The target is a DUF664 domain-containing protein from Streptomycetaceae, and the sequence used here may be a single domain of it. The site is a mostly helical surface, together with loops near the two ends of the chain.

Target sequence: MTEFEDSWLVDAIWRATDLTRAYLSQNRIQVETCLAGLGTGRLERVLAWLVLEHDELFERLGEPSMAVRDLDVVAALSPVENEFATAVAVRRVAAQETGLTAALGDLALPDQVHAVTVCTVVMALEALGRVRALEEVDAKAVEYERMGHPRPYPVI

The binder is a nanobody (VHH), which starts as: EVQLVESGGGVVQPGRSLRLSCAASGFKLRGSIMHWVRQAPGKGLEWIGNIIGLGLTNYNPSLKSLVTISRDDSTNTLYLQMNSLRAEDTAIYYCARQSIFNIPRGVEDLEYWGKGTLVTVSS

The two are predicted to dock like this:
Amino acid sequence: MTEFEDSWLVDAIWRATDLTRAYLSQNRIQVETCLAGLGTGRLERVLAWLVLEHDELFERLGEPSMAVRDLDVVAALSPVENEFATAVAVRRVAAQETGLTAALGDLALPDQVHAVTVCTVVMALEALGRVRALEEVDAKAVEYERMGHPRPYPVI
Amino acid sequence: EVQLVESGGGVVQPGRSLRLSCAASGFKLRGSIMHWVRQAPGKGLEWIGNIIGLGLTNYNPSLKSLVTISRDDSTNTLYLQMNSLRAEDTAIYYCARQSIFNIPRGVEDLEYWGKGTLVTVSS
């Protein structure tokens, strides 16, 4: 068998990319709708990819500390039902009271997805700025299409 | 500098269980998508499953009931637990790394492979 039987990975990668882009673009509507209709299994895969992207960026930037002010601004973009839990978890990570994995372990799955994305977005904003961070996300999307993995769902 | 070393293979009787290990160096397992793949004598590569991120596992549906993939981040070691082994499980077993910057279409697109460990299921 030459193909993986987990096309869910391509879906998860695109959902993660679109969610990250929505936060960077400050688009609350897309933040709220990007994951709409996804069941537990698909959300778990989105989370897995977001953690990988977070950890890659964290290591590449030299394990940076994050400014609390930027975290609150970015966390406020989270959907209303996720905003409080997300903000609390992200502040604990920024204050170095816990690591990301432990902070996520106390959260429901949708909150975990938003919390890790907020952490990644804050790091990207602080290290690269909004324009460069968006360029990196868009470059990844172009690369996914070039590799033969177009977005597997309608543009939102 | 990236290395993957499989171990734990050998001759085992049908119906028994076996746990294979994959020691990783040069990178952290947690930061990669790790796969187990096997190749039976005279056959193509067969994907067994992977482990991602915080420990999410995915399996080839035909093998799902027989295998469990786990990872010990403190020793940077990947595991494959195989149960109720059958003669058709005789194969060379590989661990392989998928880069987060690449979306492989199949197992042949995985970037880094171990040398493999032979499992022979023989009565």
């Amino acid at each position: 068998m030459t193909e993986f039987e987990d096309s869910w990975l391509v879906d998860a990668i695109w959902r993660a990319t679109d969610l990250t882009r929505a936060y960077l673009s400050q688009n609350r509507i897309q933040v709220e709708t990007c994951l709409a209709g996804l069941g537990t299994g698909r959300l778990e895969r989105v989370l897995a990819w977001l953690v990988l992207e977070h950890d890659e960026l964290f290591e590449r930037l030299g394990e940076p500390s994050m400014a609390v002010r930027d975290l609150d601004v970015v966390a406020a973009l989270s959907p209303v039902e996720n905003e409080f839990a997300t903000a609390v978890a992200v502040r604990r990570v920024a204050a170095q009271e816990t690591g990301l994995t432990a902070a996520l372990g106390d959260l429901a799955l949708p909150d975990q997805v938003h919390a890790v994305t907020v952490c990644t977005v804050v790091m990207a904003l602080e290290a690269l700025g909004r324009v460069r961070a968006l360029e990196e996300v868009d470059a990844k999307a172009v690369e996914y299409e070039r590799m033969g993995h177009p977005r597997p769902y309608p543009v939102i | 500098e990236v290395q993957l070393v499989e171990s734990g293979g050998g001759v085992v009787q049908p119906g028994r269980s076996l746990r294979l290990s994959c020691a990783a160096s040069g990178f952290k397992l947690r930061g990669s998508i790790m796969h187990w793949v096997r190749q039976a004598p005279g056959k193509g590569l067969e994907w067994i499953g992977n482990i991602i991120g915080l420990g999410l596992t995915n399996y080839n549906p035909s093998l799902k009931s027989l295998v469990t993939i786990s990872r010990d981040d403190s020793t940077n070691t990947l595991y494959l637990q195989m149960n109720s082994l059958r003669a058709e499980d005789t194969a060379i077993y590989y661990c392989a790394r998928q880069s987060i910057f690449n979306i492989p279409r199949g197992v042949e697109d995985l970037e880094y492979w171990g040398k493999g460990t032979l499992v022979t299921v023989s009565s």

Residues are numbered sequentially along each chain, not by an antibody scheme. Every structure and every effect on binding described here is computed, not measured. Each round ranks a variant against the parent sequence, the best design up to that point. Mutations are always in the binder.

What does Ile100Arg do in CDR3? The starting design has no reliable pose on the target, so Ile100 has no contacts to report. The mutation is expected to reduce affinity. Trading a branched hydrocarbon for a long, positively charged side chain leaves the pose uncertain, and the structure offers no explanation.

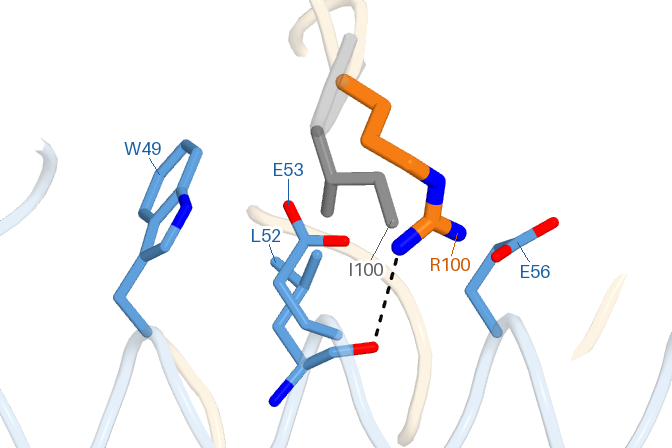
Ile100Arg, with the old side chain in gray, the new one in orange, and target residues Trp49, Leu52, Glu53 and Glu56 in blue. In every panel, a dashed line is a polar contact in that particular model; the text goes by what most predictions agree on, which may be fewer bonds.

How does the same exchange fare further along CDR3, as Ile103Arg? The partners of Ile103 are equally unknown at this stage. This variant is predicted to bind worse. It cannot be placed reliably either, so a preference for a nonpolar residue here is only a guess.

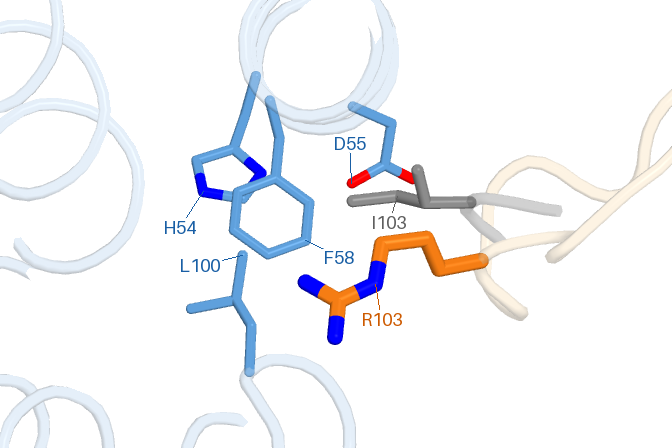
Ile103Arg, with the old binder laid onto the new pose, near target His54, Asp55, Phe58 and Leu100.

What if Ile100Arg is paired with Phe101Arg? Two neighboring hydrophobic residues, neither with established contacts, become charged. Predicted binding stays about the same. The second arginine appears to offset the cost of the first, but without a trustworthy pose the reason is unclear. Neither mutation is kept.

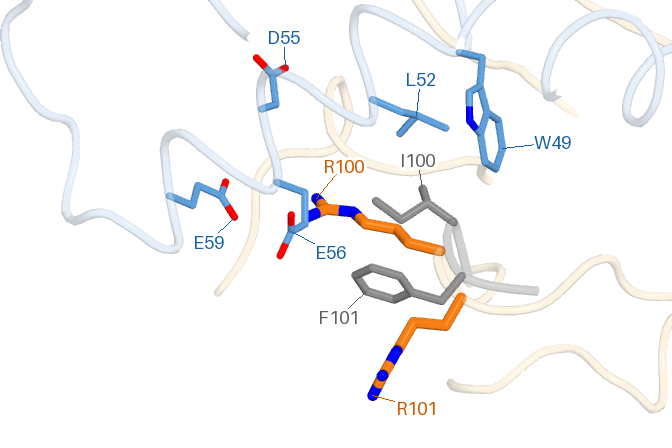
Ile100Arg and Phe101Arg, with target Trp49, Leu52, Asp55, Glu56 and Glu59.

What comes of His35Met in CDR1? A polar ring with no assignable partner gives way to a flexible, nonpolar chain. The change is predicted to impair binding. The complex is still too uncertain to say why, and the starting design remains the parent sequence.

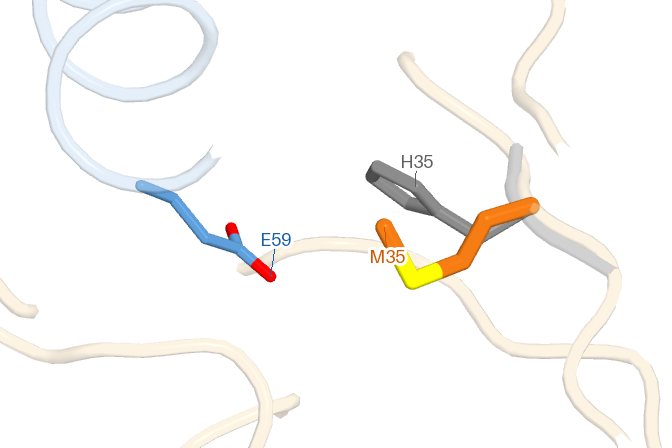
His35Met, with the old binder laid onto the new pose, near target Glu59.

How do Asn58Val in CDR2 and Val107Ile in CDR3 act together? Neither original residue has dependable contacts. The pair is expected to enhance affinity, and both mutations enter the parent sequence. The binder now takes a credible pose, with Val58 resting against target Arg45 and Ile107 grazing target Thr2. Valine may suit the hydrocarbon stem of that arginine, but this round cannot divide the credit between the two mutations.

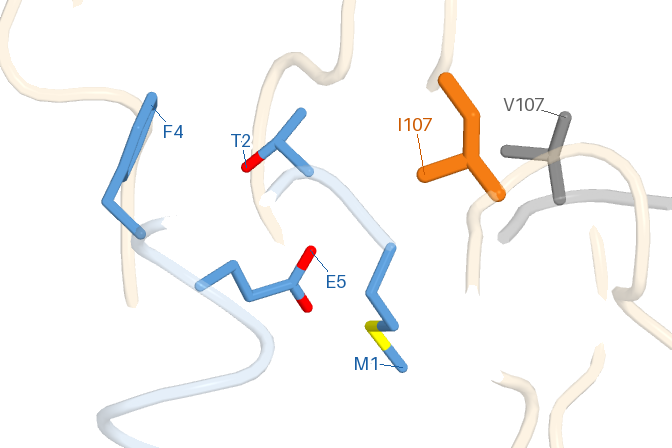
Val107Ile, with target Met1, Thr2, Phe4 and Glu5.

What does one more carbon do, in Val58Leu? Val58 lies against target Arg45. The leucine variant is predicted to bind much worse, and its pose is no longer dependable. Leucine reaches further and branches later than valine, so it may fit poorly in the space beside Arg45.

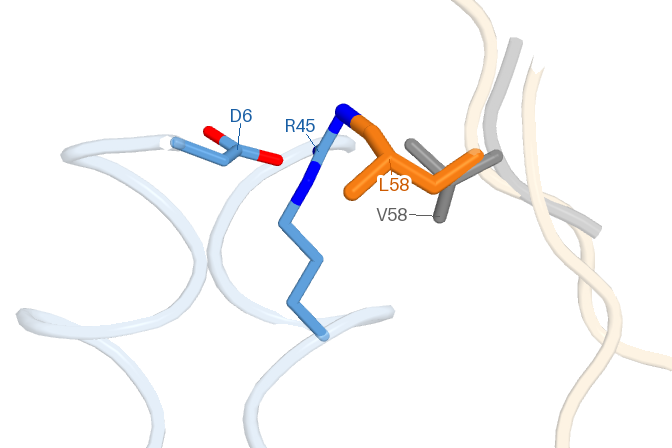
Val58Leu, with target Asp6 and Arg45.

What happens with His35Phe in CDR1 plus Asn50Arg in CDR2? Neither old residue touches the target consistently. Together the mutations are expected to reduce affinity sharply, and the binder loses its defined placement. Both add bulk at positions that usually lie at the foot of the binding loops, which might disturb their shape. Either or both could be responsible.

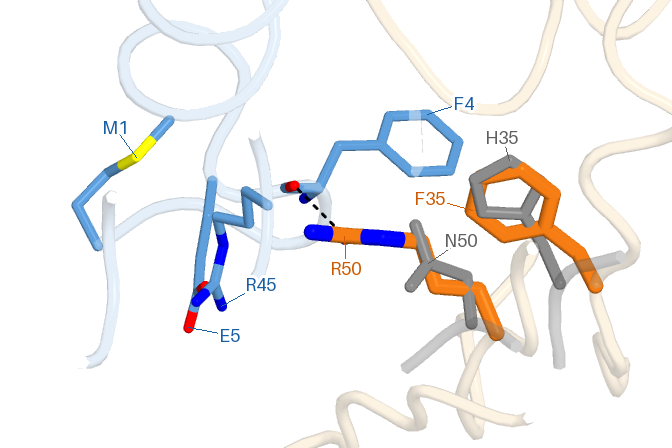
Asn50Arg and His35Phe, with target Met1, Phe4, Glu5 and Arg45.

How does CDR1 respond to Ser32Ile? Ser32 only brushes target Leu52. Isoleucine is predicted to impair binding, and no reliable pose remains. Although it could in principle pair with a leucine, this position may lack room for a larger, branched side chain.

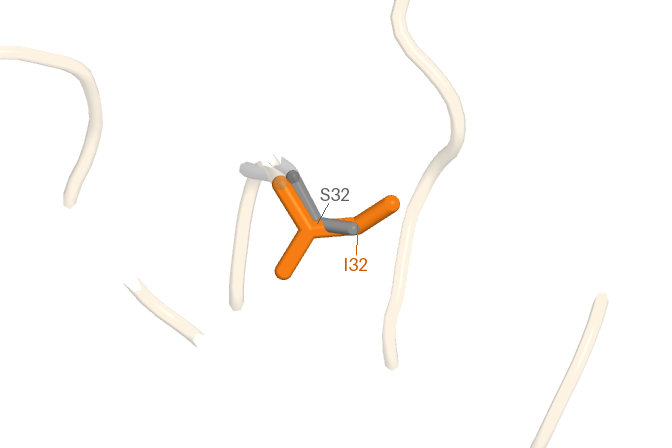
Ser32Ile, with no target residue close enough to be drawn.

What is the effect of Arg30Ala? In the parent sequence, this CDR1 arginine forms a salt bridge with target Asp55. The variant is predicted to bind worse, and its placement becomes uncertain. Alanine has neither the charge nor the reach to pair with the aspartate, a likely reason for the decline.

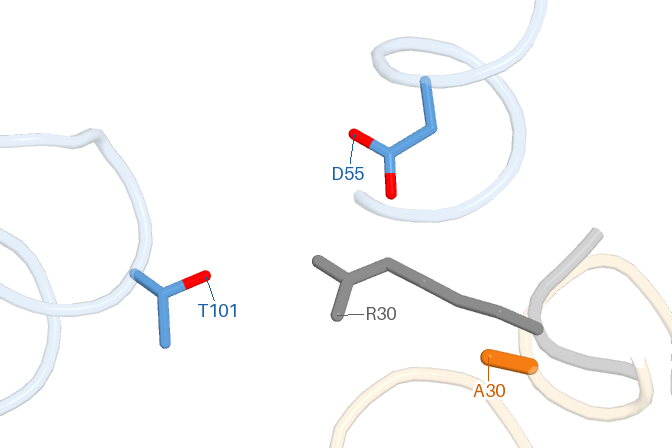
Arg30Ala, with target Asp55 and Thr101.

What does reversing a CDR1 charge with Lys28Asp do? Lys28 has no persistent partner on the target. The mutation is expected to reduce affinity greatly, and leaves the pose unresolved. No lost contact explains this, though a negative charge might be repelled by the acidic stretch of the target around Asp55 and Glu59.

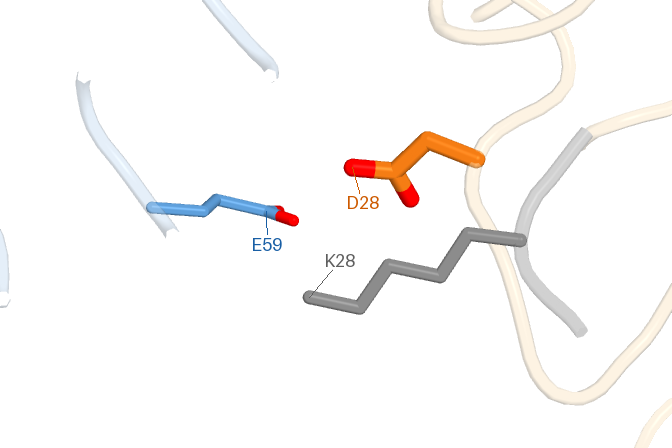
Lys28Asp, with target Glu59.

How does Val58Asn fare alongside Pro104Leu? Val58 sits against target Arg45, while Pro104 in CDR3 just reaches target His149. The combination is predicted to impair binding severely, with no dependable pose to inspect. Proline restricts the backbone, so replacing it could loosen CDR3, but this round alone cannot separate the two effects.

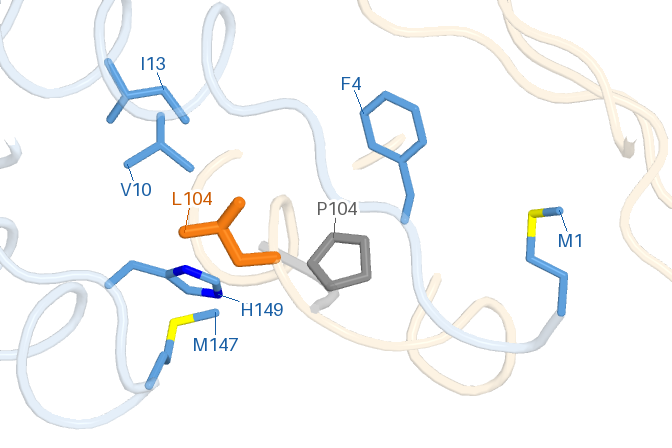
Pro104Leu, with target Met1, Phe4, Val10, Ile13, Met147 and His149.

What follows from Arg105Val in CDR3? Arg105 makes a hydrogen bond to the backbone of target Met147. With valine, the binder is predicted to bind far worse and can no longer be placed with confidence. A short, nonpolar side chain offers no hydrogen bond, which suggests that arginine's length, polarity or charge matters here.

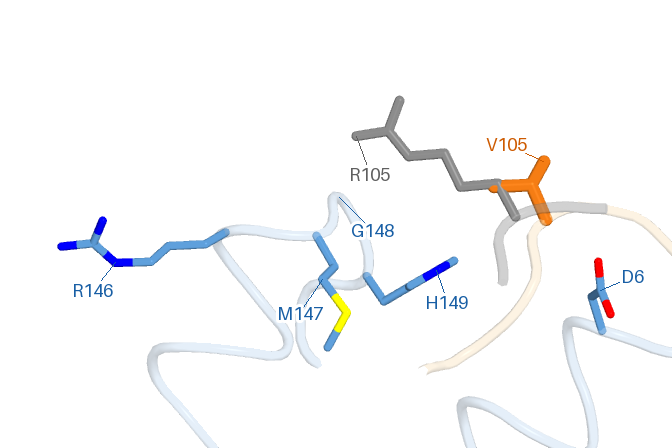
Arg105Val, with target Asp6, Arg146, Met147, Gly148 and His149.

How does His35Met behave now that the parent sequence carries Val58 and Ile107? His35 makes no lasting contact with the target in this pose. The mutation is expected to reduce affinity substantially, and the pose becomes unreliable. Every variant replacing this histidine has ranked lower, so it may support the surrounding loops, though direct contacts do not account for the result.

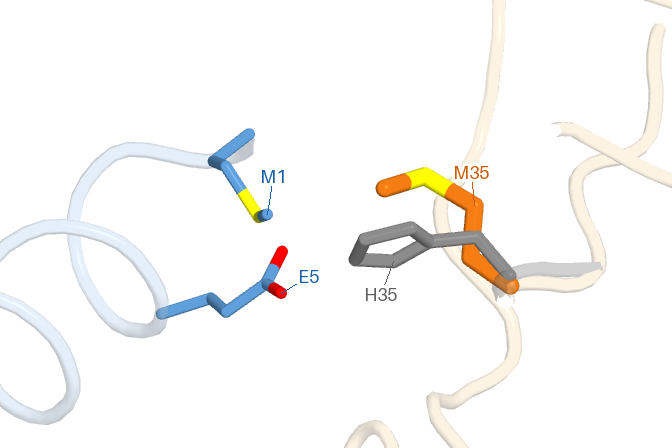
His35Met, with the variant laid onto the earlier design's pose, near target Met1 and Glu5.

What does Gly106Tyr do in CDR3? Gly106 has no side chain and no regular contact with the target. Tyrosine is predicted to improve binding and joins the parent sequence. It lies against target Met1, Thr2 and Glu3, and its neighbors change partners too. Binder Ile103 now meets target Trp49, while binder Arg105 gives up its hydrogen bond to target Met147 for a salt bridge with Glu3 and a backbone-to-backbone hydrogen bond with Phe4. The broad ring probably helps hold the target's N-terminal loop alongside CDR3.

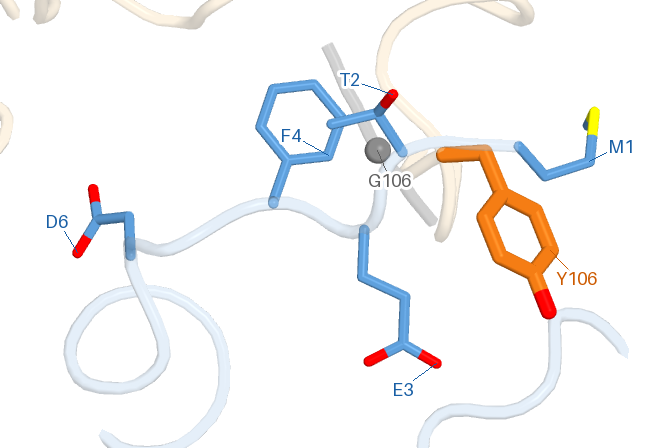
Gly106Tyr, with target Met1, Thr2, Glu3, Phe4 and Asp6.

What about Val58Asn on its own? Val58 now rests against target Asp6 and Arg45. Affinity is expected to be essentially unchanged, and valine stays. Asparagine makes a hydrogen bond to Arg45, which plausibly compensates for the lost packing. This hints that Val107Ile and Pro104Leu drove the earlier paired results, although the parent sequence has changed since then.

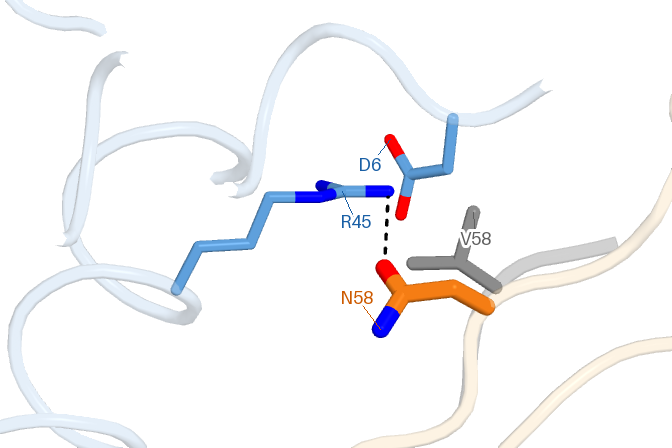
Val58Asn, with target Asp6 and Arg45.

How does Ile100Asn affect the interface? Ile100 nestles among Trp49, Leu52, Glu53 and Glu56 on a target helix. The variant is predicted to bind worse. Asparagine keeps only Leu52, and packing is also lost between binder Trp47 and target Glu5, binder Ile103 and target Trp49, and binder Arg105 and target His149. The smaller, polar residue seems to cover the helix less well, perhaps letting the rest of CDR3 shift.

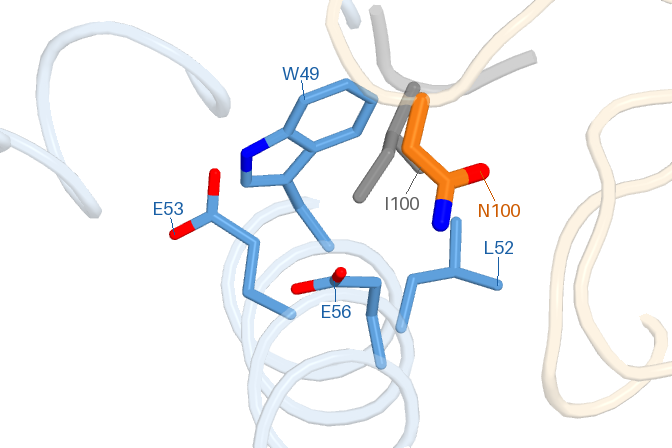
Ile100Asn, with target Trp49, Leu52, Glu53 and Glu56.

What does an aromatic ring do in CDR3, as Leu110Phe? Leu110 leans on target Phe4. The mutation is predicted to impair binding markedly. Phenylalanine still touches Phe4, but binder Leu56 parts from target Arg45, and binder Ile103 from target Trp49 and Met147. The larger ring may act as a wedge, keeping its own contact while displacing others.

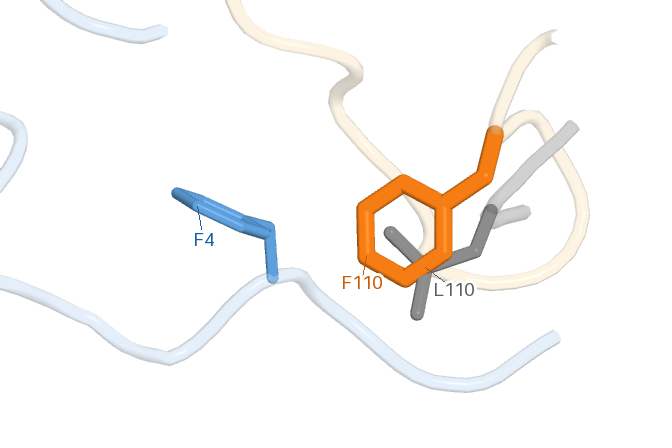
Leu110Phe, with target Phe4.

And an aromatic ring in CDR2, as Ile52Phe? Ile52 touches target Ala48. This mutation is expected to enhance affinity greatly, and it is kept. Phe52 retains Ala48 and also reaches target Leu9. Alanine's small side chain probably leaves room for the ring to span the two nonpolar residues.

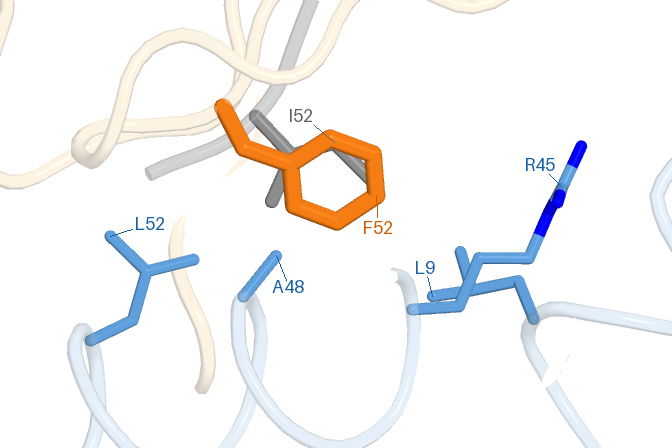
Ile52Phe, with target Leu9, Arg45, Ala48 and Leu52.

Which design ranks highest overall? It carries Ile52Phe, Asn58Val, Gly106Tyr and Val107Ile. It is predicted to bind far better than the starting design, and its interface is modelled with confidence.

Its sequence is: EVQLVESGGGVVQPGRSLRLSCAASGFKLRGSIMHWVRQAPGKGLEWIGNIFGLGLTVYNPSLKSLVTISRDDSTNTLYLQMNSLRAEDTAIYYCARQSIFNIPRYIEDLEYWGKGTLVTVSS

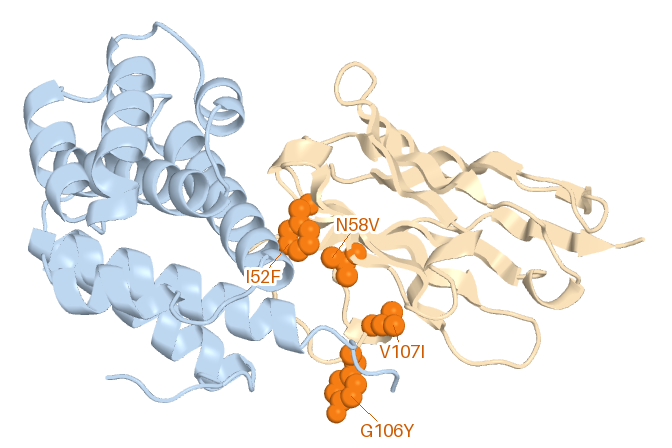
The whole final complex, with the target in pale blue, the binder in pale orange, and side chains that differ from the start as orange spheres.

What does this target want from a binder? The predictions favor hydrophobic cover along the target helix from Glu44 to Glu56, supplied by binder Ile33, Phe52, Leu54, Leu56, Ile100 and Phe101. An aromatic ring at 52 extends that cover to target Leu9, while binder Ile103 sits among target Ile13, Trp49, Tyr144, Met147 and His149.

They also favor a hold on the target's N-terminal loop. Tyrosine at binder position 106 lies along its first residues, arginine at 105 pairs with target Glu3, and binder Ile107 and Glu108 make hydrogen bonds to target Thr2. Target Phe4 is surrounded by binder His35, Trp47, Pro104, Ile107 and Leu110. Elsewhere, binder position 58 accepts a compact valine or asparagine, and arginine is preferred to alanine at 30, where it ends up hydrogen bonded to target Thr101.

In the binder, the predictions argue against the added bulk of isoleucine at 32, leucine at 58 or phenylalanine at 110, and against aspartate at 28 or valine at 105. They also disfavor single polar replacements of Ile100 or Ile103, replacing His35 and, less certainly, replacing Pro104. Larger side chains appear to help where they reach new target surface without unseating their neighbors.